# A nanobody against a Lactobacillaceae N-acetyltransferase

The target is an N-acetyltransferase from Lactobacillaceae.

Target sequence: MLVKYRKDYEKVAMGLLSFIPDFKDLIHLQTEMQWYQSTEDHQLLLWRQGDGDFCGIIGIEVGSDFILLHHDSLSPEERTAANQYQMLDELAALYPKQRVMGTLEMAPIIGAWERNRDKQPTTTNHH

Starting nanobody, numbered sequentially along the chain: EVQLVESGGGLVQPGRSLTLSCAASGFTVSDKLMGWYRQAPGKQRELVALIIEAATYYADSVKGRFTISRDNAKNSIYLQMNSLRPEDTALYYCAKDGGSLSADSVSDVDYWGQGTQVTVSS

The two are predicted to dock like this:
């Protein structure tokens, strides 16, 4: 389940983002946290399964026609393709009128997610 | 009750190494922003290093010489101080929830340890 960022989630969000290589330097991470707070179009969404602890985070830029995925991170023990696809499926459901797209860095993740959606069974029973 | 207990300070010669330890109780360090600060005589307390999960920060004056680390099983953080200099002489404090990276970040700290003295002198 995706949950919008709140200030009381700041340390959890920082921890989840710290698994991204560019954010192993806390100065870069702090700068990026400020960028997500600079306008309402820059958003962090935290992800959890059921009533568990947050184990994922995505960073987005909200446009009129699309959602631009900037950052995507899962905690090491929950880093599976299934969790990755579920998190992005939930993002797409939150923004049904926008297309979910990625920055150049995020293109492999978006491509893999889109290929997984194309594999979903569409076969119906015949009589 | 939250407690932070530093240890490992002492008198050492320039160029030598020390390891500081901070044992935490009353909370788990694993997902917290934890840090080391220091205060030299007559100076304000300053940030030395921070750690949260996989991310770290170091003040420019210690970068490349000091390493912060965390041991979740011991609920502790450490500061490995290599190539010590006389200007590293200070009382070193363990801190919880140091949220800012500026020299003014002292006001954002929730809890302090008692401090452990490091003296670098020939």
């Amino acid at each position: 389940m995706l949950v919008k960022y709140r200030k009381d989630y700041e340390k959890v969000a920082m921890g989840l983002l710290s698994f991204i290589p560019d954010f192993k330097d806390l100065i870069h991470l702090q700068t990026e946290m400020q960028w997500y707070q600079s306008t309402e179009d820059h958003q962090l969404l935290l992800w959890r399964q059921g009533d568990g602890d947050f184990c994922g985070i995505i960073g987005i830029e909200v446009g009129s026609d699309f959602i631009l995925l900037h950052h995507d991170s899962l905690s090491p023990e929950e880093r599976t393709a299934a969790n990755q696809y579920q998190m992005l499926d939930e993002l797409a459901a939150l923004y049904p009128k926008q297309r979910v797209m990625g920055t150049l860095e995020m293109a492999p993740i978006i491509g893999a997610w889109e290929r997984n959606r194309d594999k979903q069974p569409t076969t119906t029973n015949h009589h | 009750e939250v407690q932070l207990v530093e240890s490992g300070g002492g008198l050492v010669q320039p160029g030598r190494s020390l390891t500081l330890s901070c044992a935490a109780s009353g909370f788990t360090v694993s997902d917290k922003l934890m840090g080391w600060y220091r205060q030299a005589p007559g100076k304000q307390r300053e940030l030395v290093a921070l750690i949260i999960e996989a991310a770290t920060y170091y003040a420019d004056s210690v970068k490349g010489r000091f390493t912060i680390s965390r041991d979740n099983a011991k609920n502790s953080i450490y500061l490995q101080m290599n190539s010590l200099r006389p200007e590293d002489t200070a009382l070193y404090y363990c801190a919880k929830d140091g949220g800012s990276l500026s020299a003014d970040s002292v006001s954002d700290v929730d809890y302090w340890g008692q401090g452990t003295q490091v003296t670098v002198s020939s």

All structures and changes in binding described here are computed predictions, with no measurement to confirm them.

## CDR2 and its flanking side chains

What does A55E+T56A do, given that binder Ala55 rests against target Lys24 and Leu26, and binder Thr56 forms backbone-to-backbone hydrogen bonds with the same pair?

The mutant ranks far below the starting design, which remains the current lead. No reliable binding pose emerges. Glutamate may be too large to fit beside this target loop, although the paired mutations cannot be judged separately here.

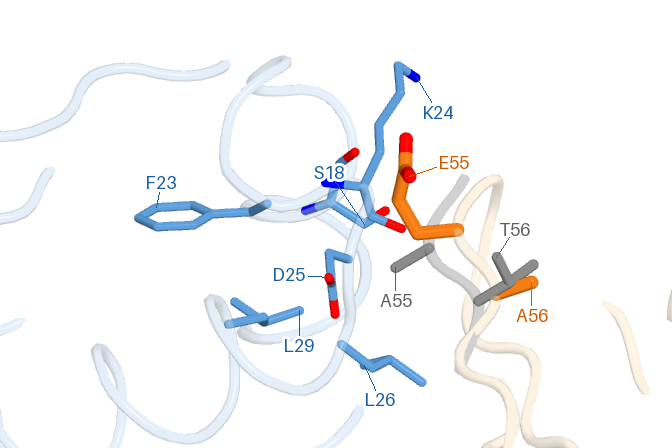
A55E+T56A laid onto the earlier pose, with old side chains in gray, new ones in orange and target residues, including Lys24 and Leu26, in blue. These views use one predicted model apiece and draw its polar contacts as dashes; the discussion ignores those that don't recur across predictions.

How does L50G+Y57K fare, when binder Leu50 contacts target Leu26 and binder Tyr57 lies against target Leu26 and Ile27?

Predicted affinity falls, and the nanobody cannot be placed with confidence. Both mutations take hydrophobic surface away from a nonpolar patch of the target, so either could be responsible.

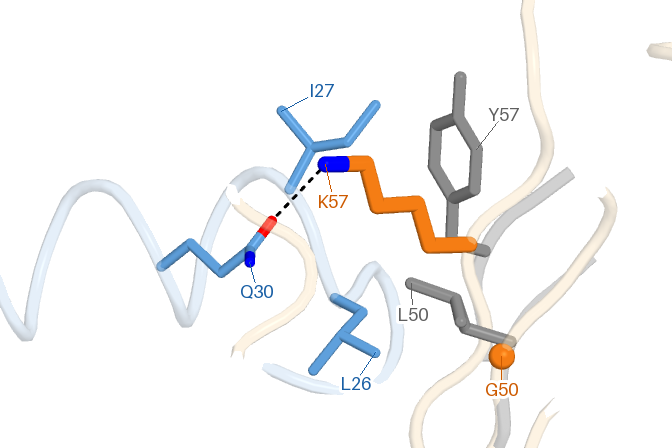
L50G+Y57K beside target Leu26, Ile27 and Gln30.

Binder Leu33 touches target Lys11, while binder Leu101 meets target Leu26, Ile27 and Gln30. What follows from L33F+L101F?

This mutant scores below the current lead, and its position on the target is uncertain. Phenylalanine keeps both sites hydrophobic, which suggests that its size or flat shape is a poor match for at least one.

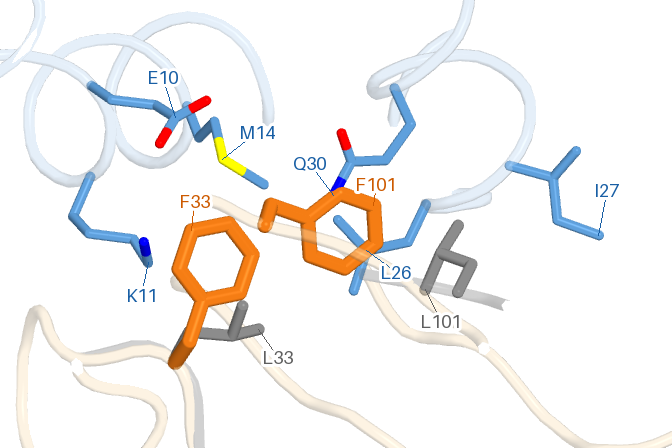
L33F+L101F overlaid on the earlier pose, near target Lys11, Leu26, Ile27 and Gln30.

What about E53H, at a binder glutamate that sits against target Gly15 and Phe19?

It is predicted to bind much more weakly and yields no dependable model of the complex. Histidine replaces a flexible, negatively charged chain with a ring, but there are no contacts to show which difference matters.

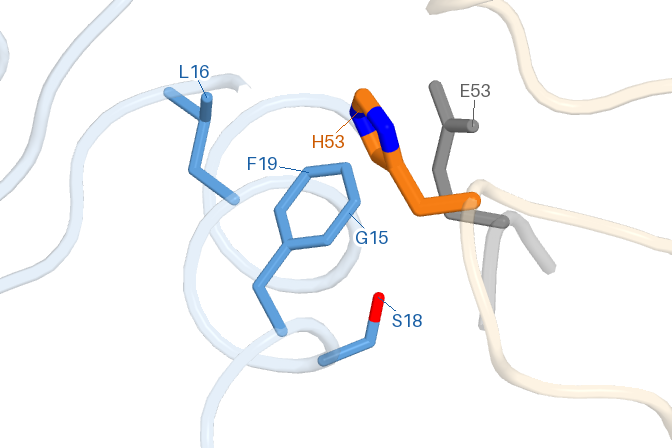
E53H next to target Gly15, Ser18 and Phe19.

## Along the target helix at Val12 and Gly15

Binder Asp31, in CDR1, only grazes target Lys11. What is the effect of D31N?

The mutant ranks higher and becomes the current lead. Asn31 now lies against target Val12. Asparagine has nearly the shape of aspartate without its charge, so it probably sheds water more easily beside a nonpolar side chain.

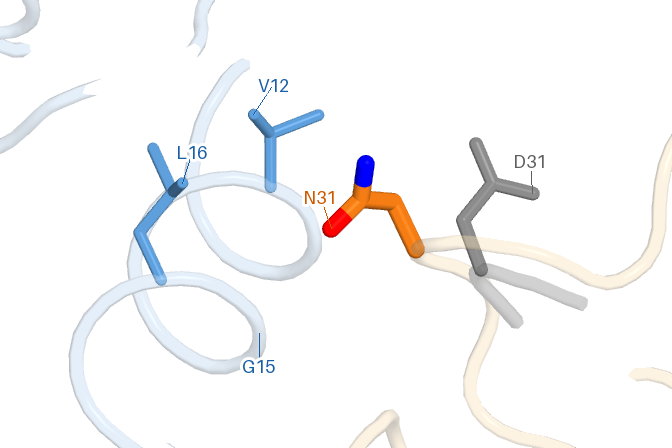
D31N with target Val12, Gly15 and Leu16.

In this lead, binder Ile52 contacts target Lys11, Met14 and Gly15. How does I52L compare?

Predicted affinity rises, and I52L is carried forward with D31N. Leu52 keeps target Met14 and Gly15 and reaches Leu26 in place of Lys11, while binder Glu53 loses its contact with target Phe19. Moving the branch point one carbon outward may help the side chain fit between the target's methionine and leucine.

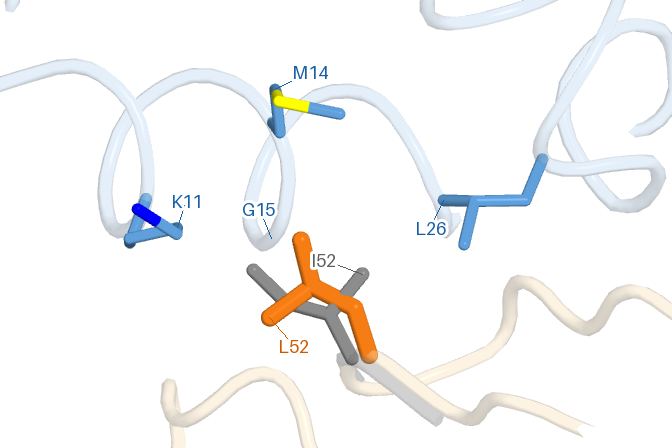
I52L among target Lys11, Met14, Gly15 and Leu26.

## Around target Ser18 and the loop at Lys24

What does A55E do alone, at the binder alanine nestled against target Lys24 and Leu26?

It is computed to be strongly unfavorable, with no trustworthy pose, so this mutation needs no help from T56A to do harm. Because the neighboring binder Thr56 bonds directly to the target backbone, there is probably little room here for a long, charged side chain.

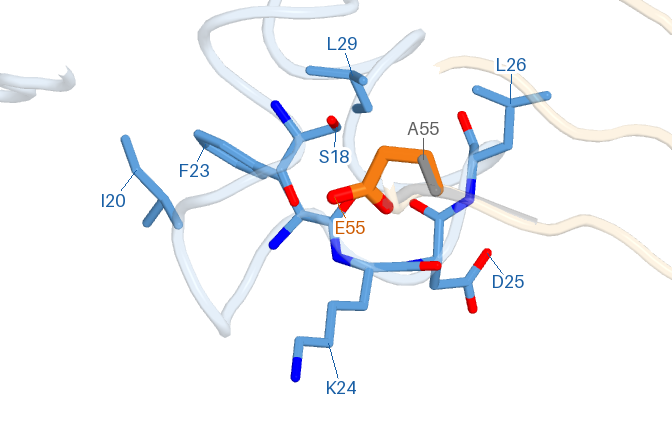
A55E placed on the earlier pose, near target Phe23, Lys24, Asp25 and Leu26.

In the current lead's model, binder Asn31 just brushes target Lys11, Val12 and Gly15, and binder Ala55 meets target Lys24 and Leu26. What happens with N31F+A55F?

The mutant scores far below the lead. The nanobody shifts, with Phe31 against target Val12, Gly15 and Leu16, and Phe55 retaining only target Leu26. Binder Glu53 regains target Phe19, but binder Leu52 loses target Leu26, and the backbone bonds from binder Thr56 to target Lys24 and Leu26 disappear. The ring at position 55 plausibly pushes the backbones apart, though a cost from Phe31 cannot be excluded.

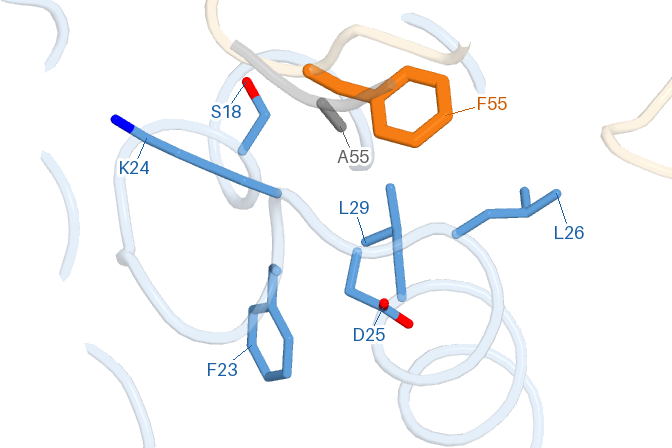
The A55F mutation beside target Lys24, Asp25 and Leu26.

How does A55K fare, putting a positive charge where binder Ala55 touches target Lys24 and Leu26?

Predicted affinity falls steeply, and the binding mode is unresolved. Both charges now fare badly here, as does the mutant carrying a neutral ring, which points to size as the shared problem.

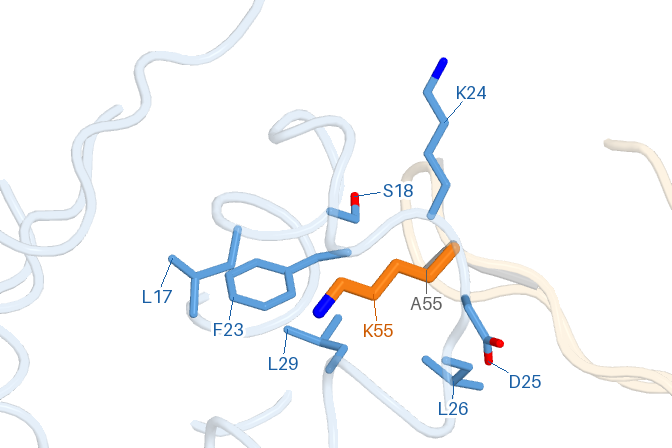
A55K superimposed on the earlier pose, with target Phe23, Lys24, Asp25 and Leu26.

Binder Leu52 spans target Met14, Gly15 and Leu26. What comes of L52A?

The mutant ranks much lower than the current lead and has no convincing docked arrangement. A methyl group is probably too short to fill the hydrophobic space that leucine occupies.

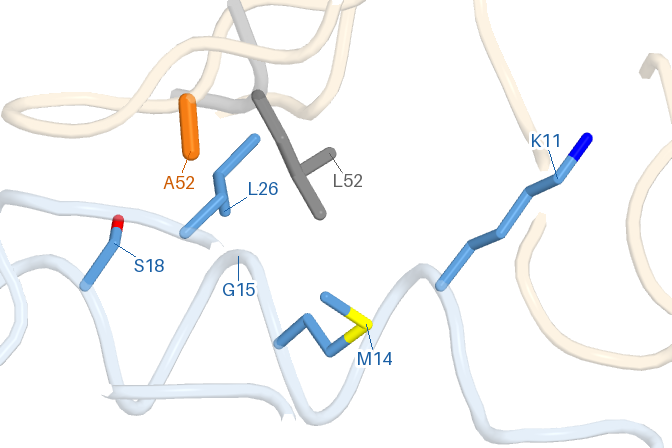
L52A facing target Met14, Gly15 and Leu26.

Binder Ala54 lies against target Ser18 and Phe19, with a backbone hydrogen bond to Ser18, and binder Thr56 pairs with the backbone of target Lys24 and Leu26. What does A54E+T56K bring?

Much weaker binding is predicted, and no pose can be trusted. Both mutations put long, charged chains where the binder's backbone closely approaches the target, so crowding at either site is possible.

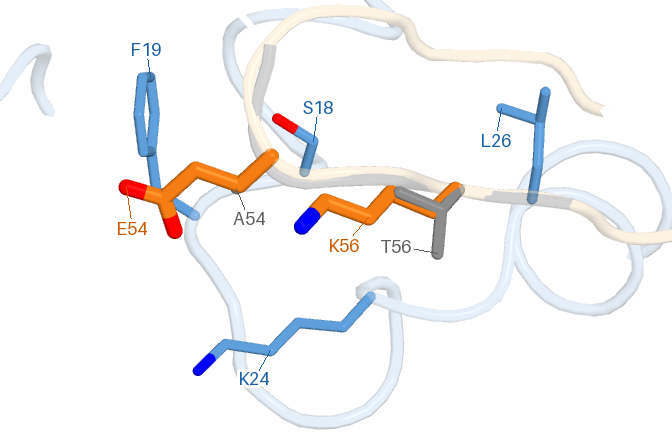
A54E+T56K laid onto the earlier pose, by target Ser18, Phe19, Lys24 and Leu26.

What about E53L+Y57F, with binder Glu53 touching target Gly15 and binder Tyr57 covering target Leu26 and Ile27?

The pair is computed to be highly unfavorable and leaves the complex ill defined. One mutation removes a carboxylate and the other a hydroxyl. The lead's contacts do not explain why either group would matter so much.

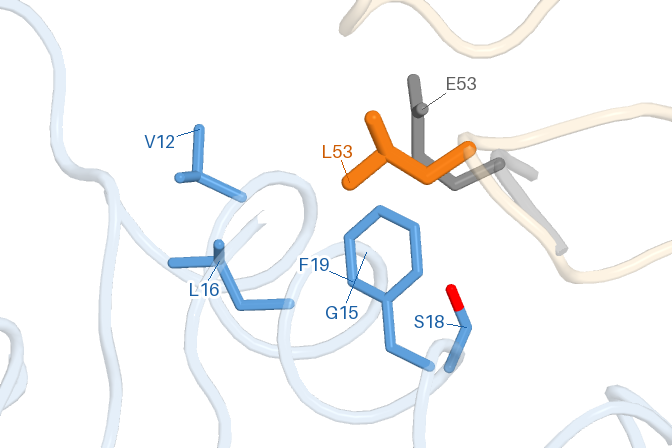
The E53L mutation near target Gly15, Leu16 and Phe19.

How does A54E behave by itself, replacing the binder alanine beside target Ser18 and Phe19?

It scores below the current lead. Glu54 preserves both contacts and the backbone hydrogen bond to target Ser18, so the cost may come from confining a larger, charged group. The drop is smaller than with A54E+T56K, suggesting that T56K adds harm in that pair.

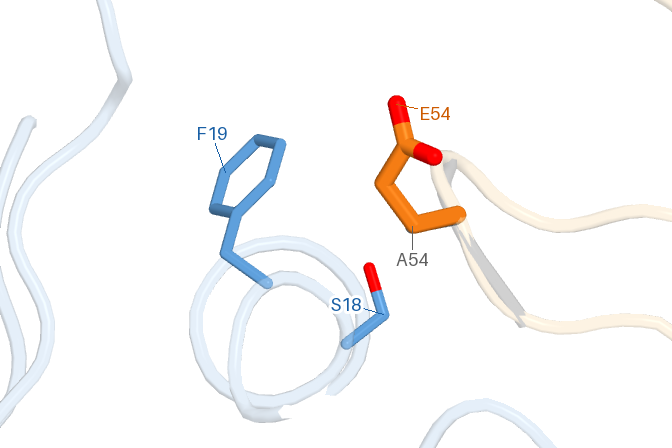
A54E against target Ser18 and Phe19.

And A54K, at the same binder alanine facing target Ser18 and Phe19?

Here predicted affinity falls sharply, and the nanobody finds no well-supported placement. Neither charge matches alanine, so this site seems to prefer a small, neutral residue.

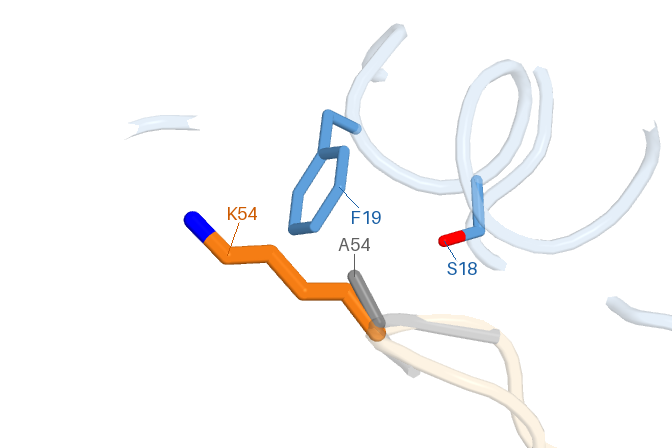
A54K overlaid on the earlier pose, with target Ser18 and Phe19.

What results from A54D+T56E, where binder Ala54 meets target Ser18 and Phe19, and binder Thr56 bonds to target Lys24 and Leu26?

This mutant ranks far lower than the current lead. The backbone hydrogen bonds survive at both positions. Asp54 still touches target Phe19 but no longer packs against Ser18, and binder Glu53 gains contact with target Phe19. These modest differences hardly explain so large a drop. Two more acidic groups near binder Glu53 may repel one another or be costly to shield from water.

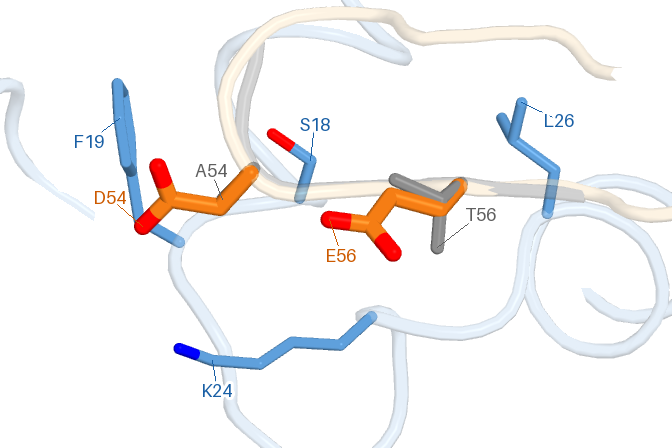
A54D+T56E alongside target Ser18, Phe19, Lys24 and Leu26.

## CDR3 and the neighboring loops

Binder Leu101 contacts target Leu26, Ile27 and Gln30, whereas binder Ala103 has no consistent partner. What does L101I+A103L do?

The mutant is predicted to bind more tightly and takes over as the current lead. Ile101 trades target Leu26 and Ile27 for Met14, stays against Gln30 and adds a backbone hydrogen bond to it. Leu103 now covers target Ile27. CDR3 appears to spread across more of the hydrophobic surface, but neither mutation can be credited alone.

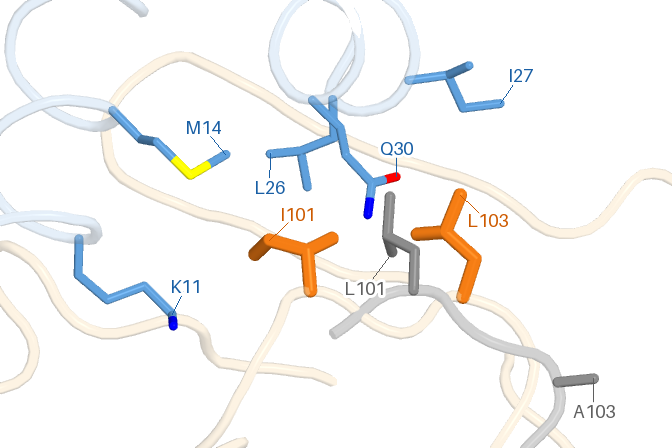
L101I+A103L with target Met14, Leu26, Ile27 and Gln30.

With that CDR3 in place, what is the effect of N31D, at the binder asparagine resting on target Val12?

The mutant ranks lower, so Asn31 stays. Asp31 makes no lasting contact. Elsewhere, binder Leu52 gains target Gly15, binder Glu53 gains target Phe19, and binder Gly98 forms a backbone hydrogen bond to target Lys11. These additions evidently do not compensate, which fits the idea that a neutral amide suits target Val12 better than a charge.

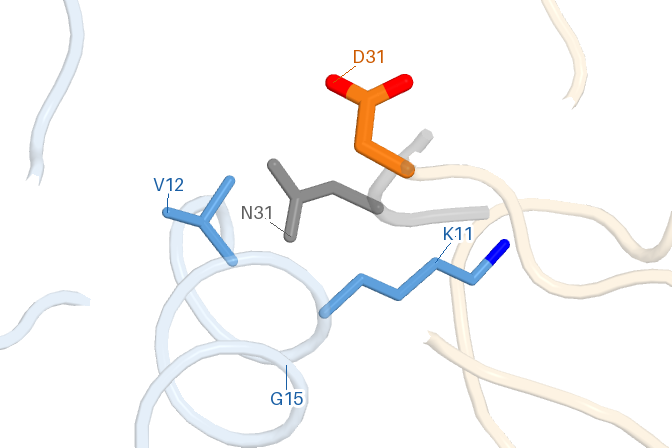
N31D near target Lys11, Val12 and Gly15.

Binder Leu50 now only skims target Leu26, while binder Ala54 keeps its hydrogen bond to target Ser18 and its packing against Ser18 and Phe19. How does L50F+A54W fare?

It scores far below the current lead, without a credible pose. Tryptophan probably crowds position 54, in keeping with the other replacements there, although Phe50 may contribute.

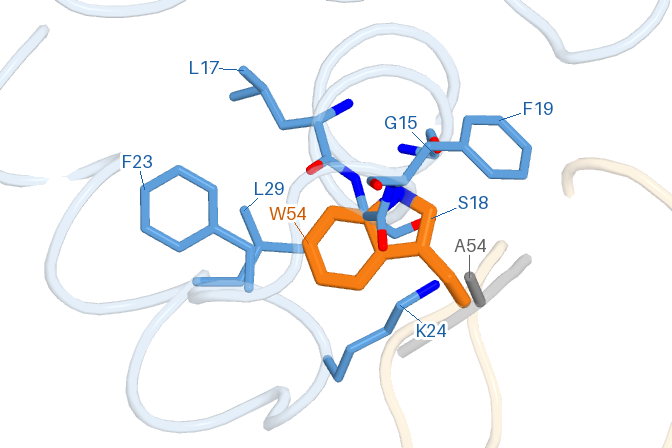
The A54W mutation laid onto the earlier pose, near target Ser18, Phe19 and Phe23.

## The interface as a whole

The best design overall carries D31N+I52L+L101I+A103L. It ranks far higher than the starting nanobody, and its interface is predicted with confidence.

Its sequence: EVQLVESGGGLVQPGRSLTLSCAASGFTVSNKLMGWYRQAPGKQRELVALILEAATYYADSVKGRFTISRDNAKNSIYLQMNSLRPEDTALYYCAKDGGSISLDSVSDVDYWGQGTQVTVSS

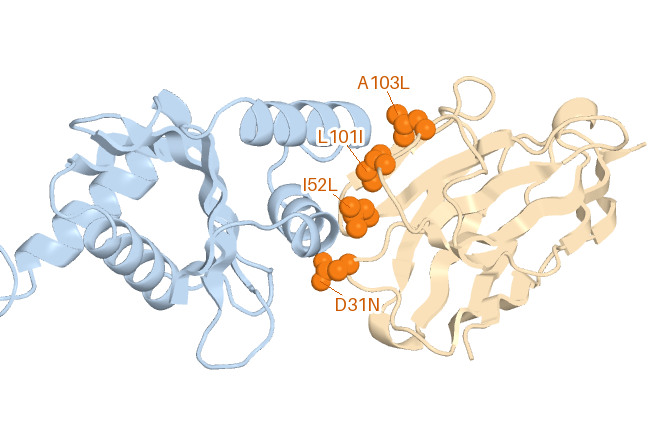
The whole final complex, with the target in pale blue, the binder in pale orange and the side chains that differ from the start as orange spheres.

The predictions favor a binder whose CDR2 backbone lies close to the target, with hydrogen bonds from binder Ala54 to target Ser18 and from binder Thr56 to target Lys24 and Leu26. Alanine is preferred over everything tried at binder positions 54 and 55. Binder Leu50, Glu53, Thr56 and Tyr57 are best retained, though of these only Glu53 is tested by a single mutation.

Around this core, the models favor aliphatic side chains of suitable shape. Binder position 52 does better with leucine than with isoleucine or alanine against target Met14 and Leu26, and binder Ile101 and Leu103 together cover target Met14, Ile27 and Gln30. Neutral binder Asn31 suits target Val12, while target Lys11 is met by binder Leu33 and a backbone hydrogen bond from binder Gly99.

The predictions argue against bulk or charge at binder positions 54 and 55, a shortened side chain at 52 and aspartate at 31. They also discourage charge at 56 and added aromatic bulk at 31, 33, 50 or 101, although that evidence comes only from paired mutations.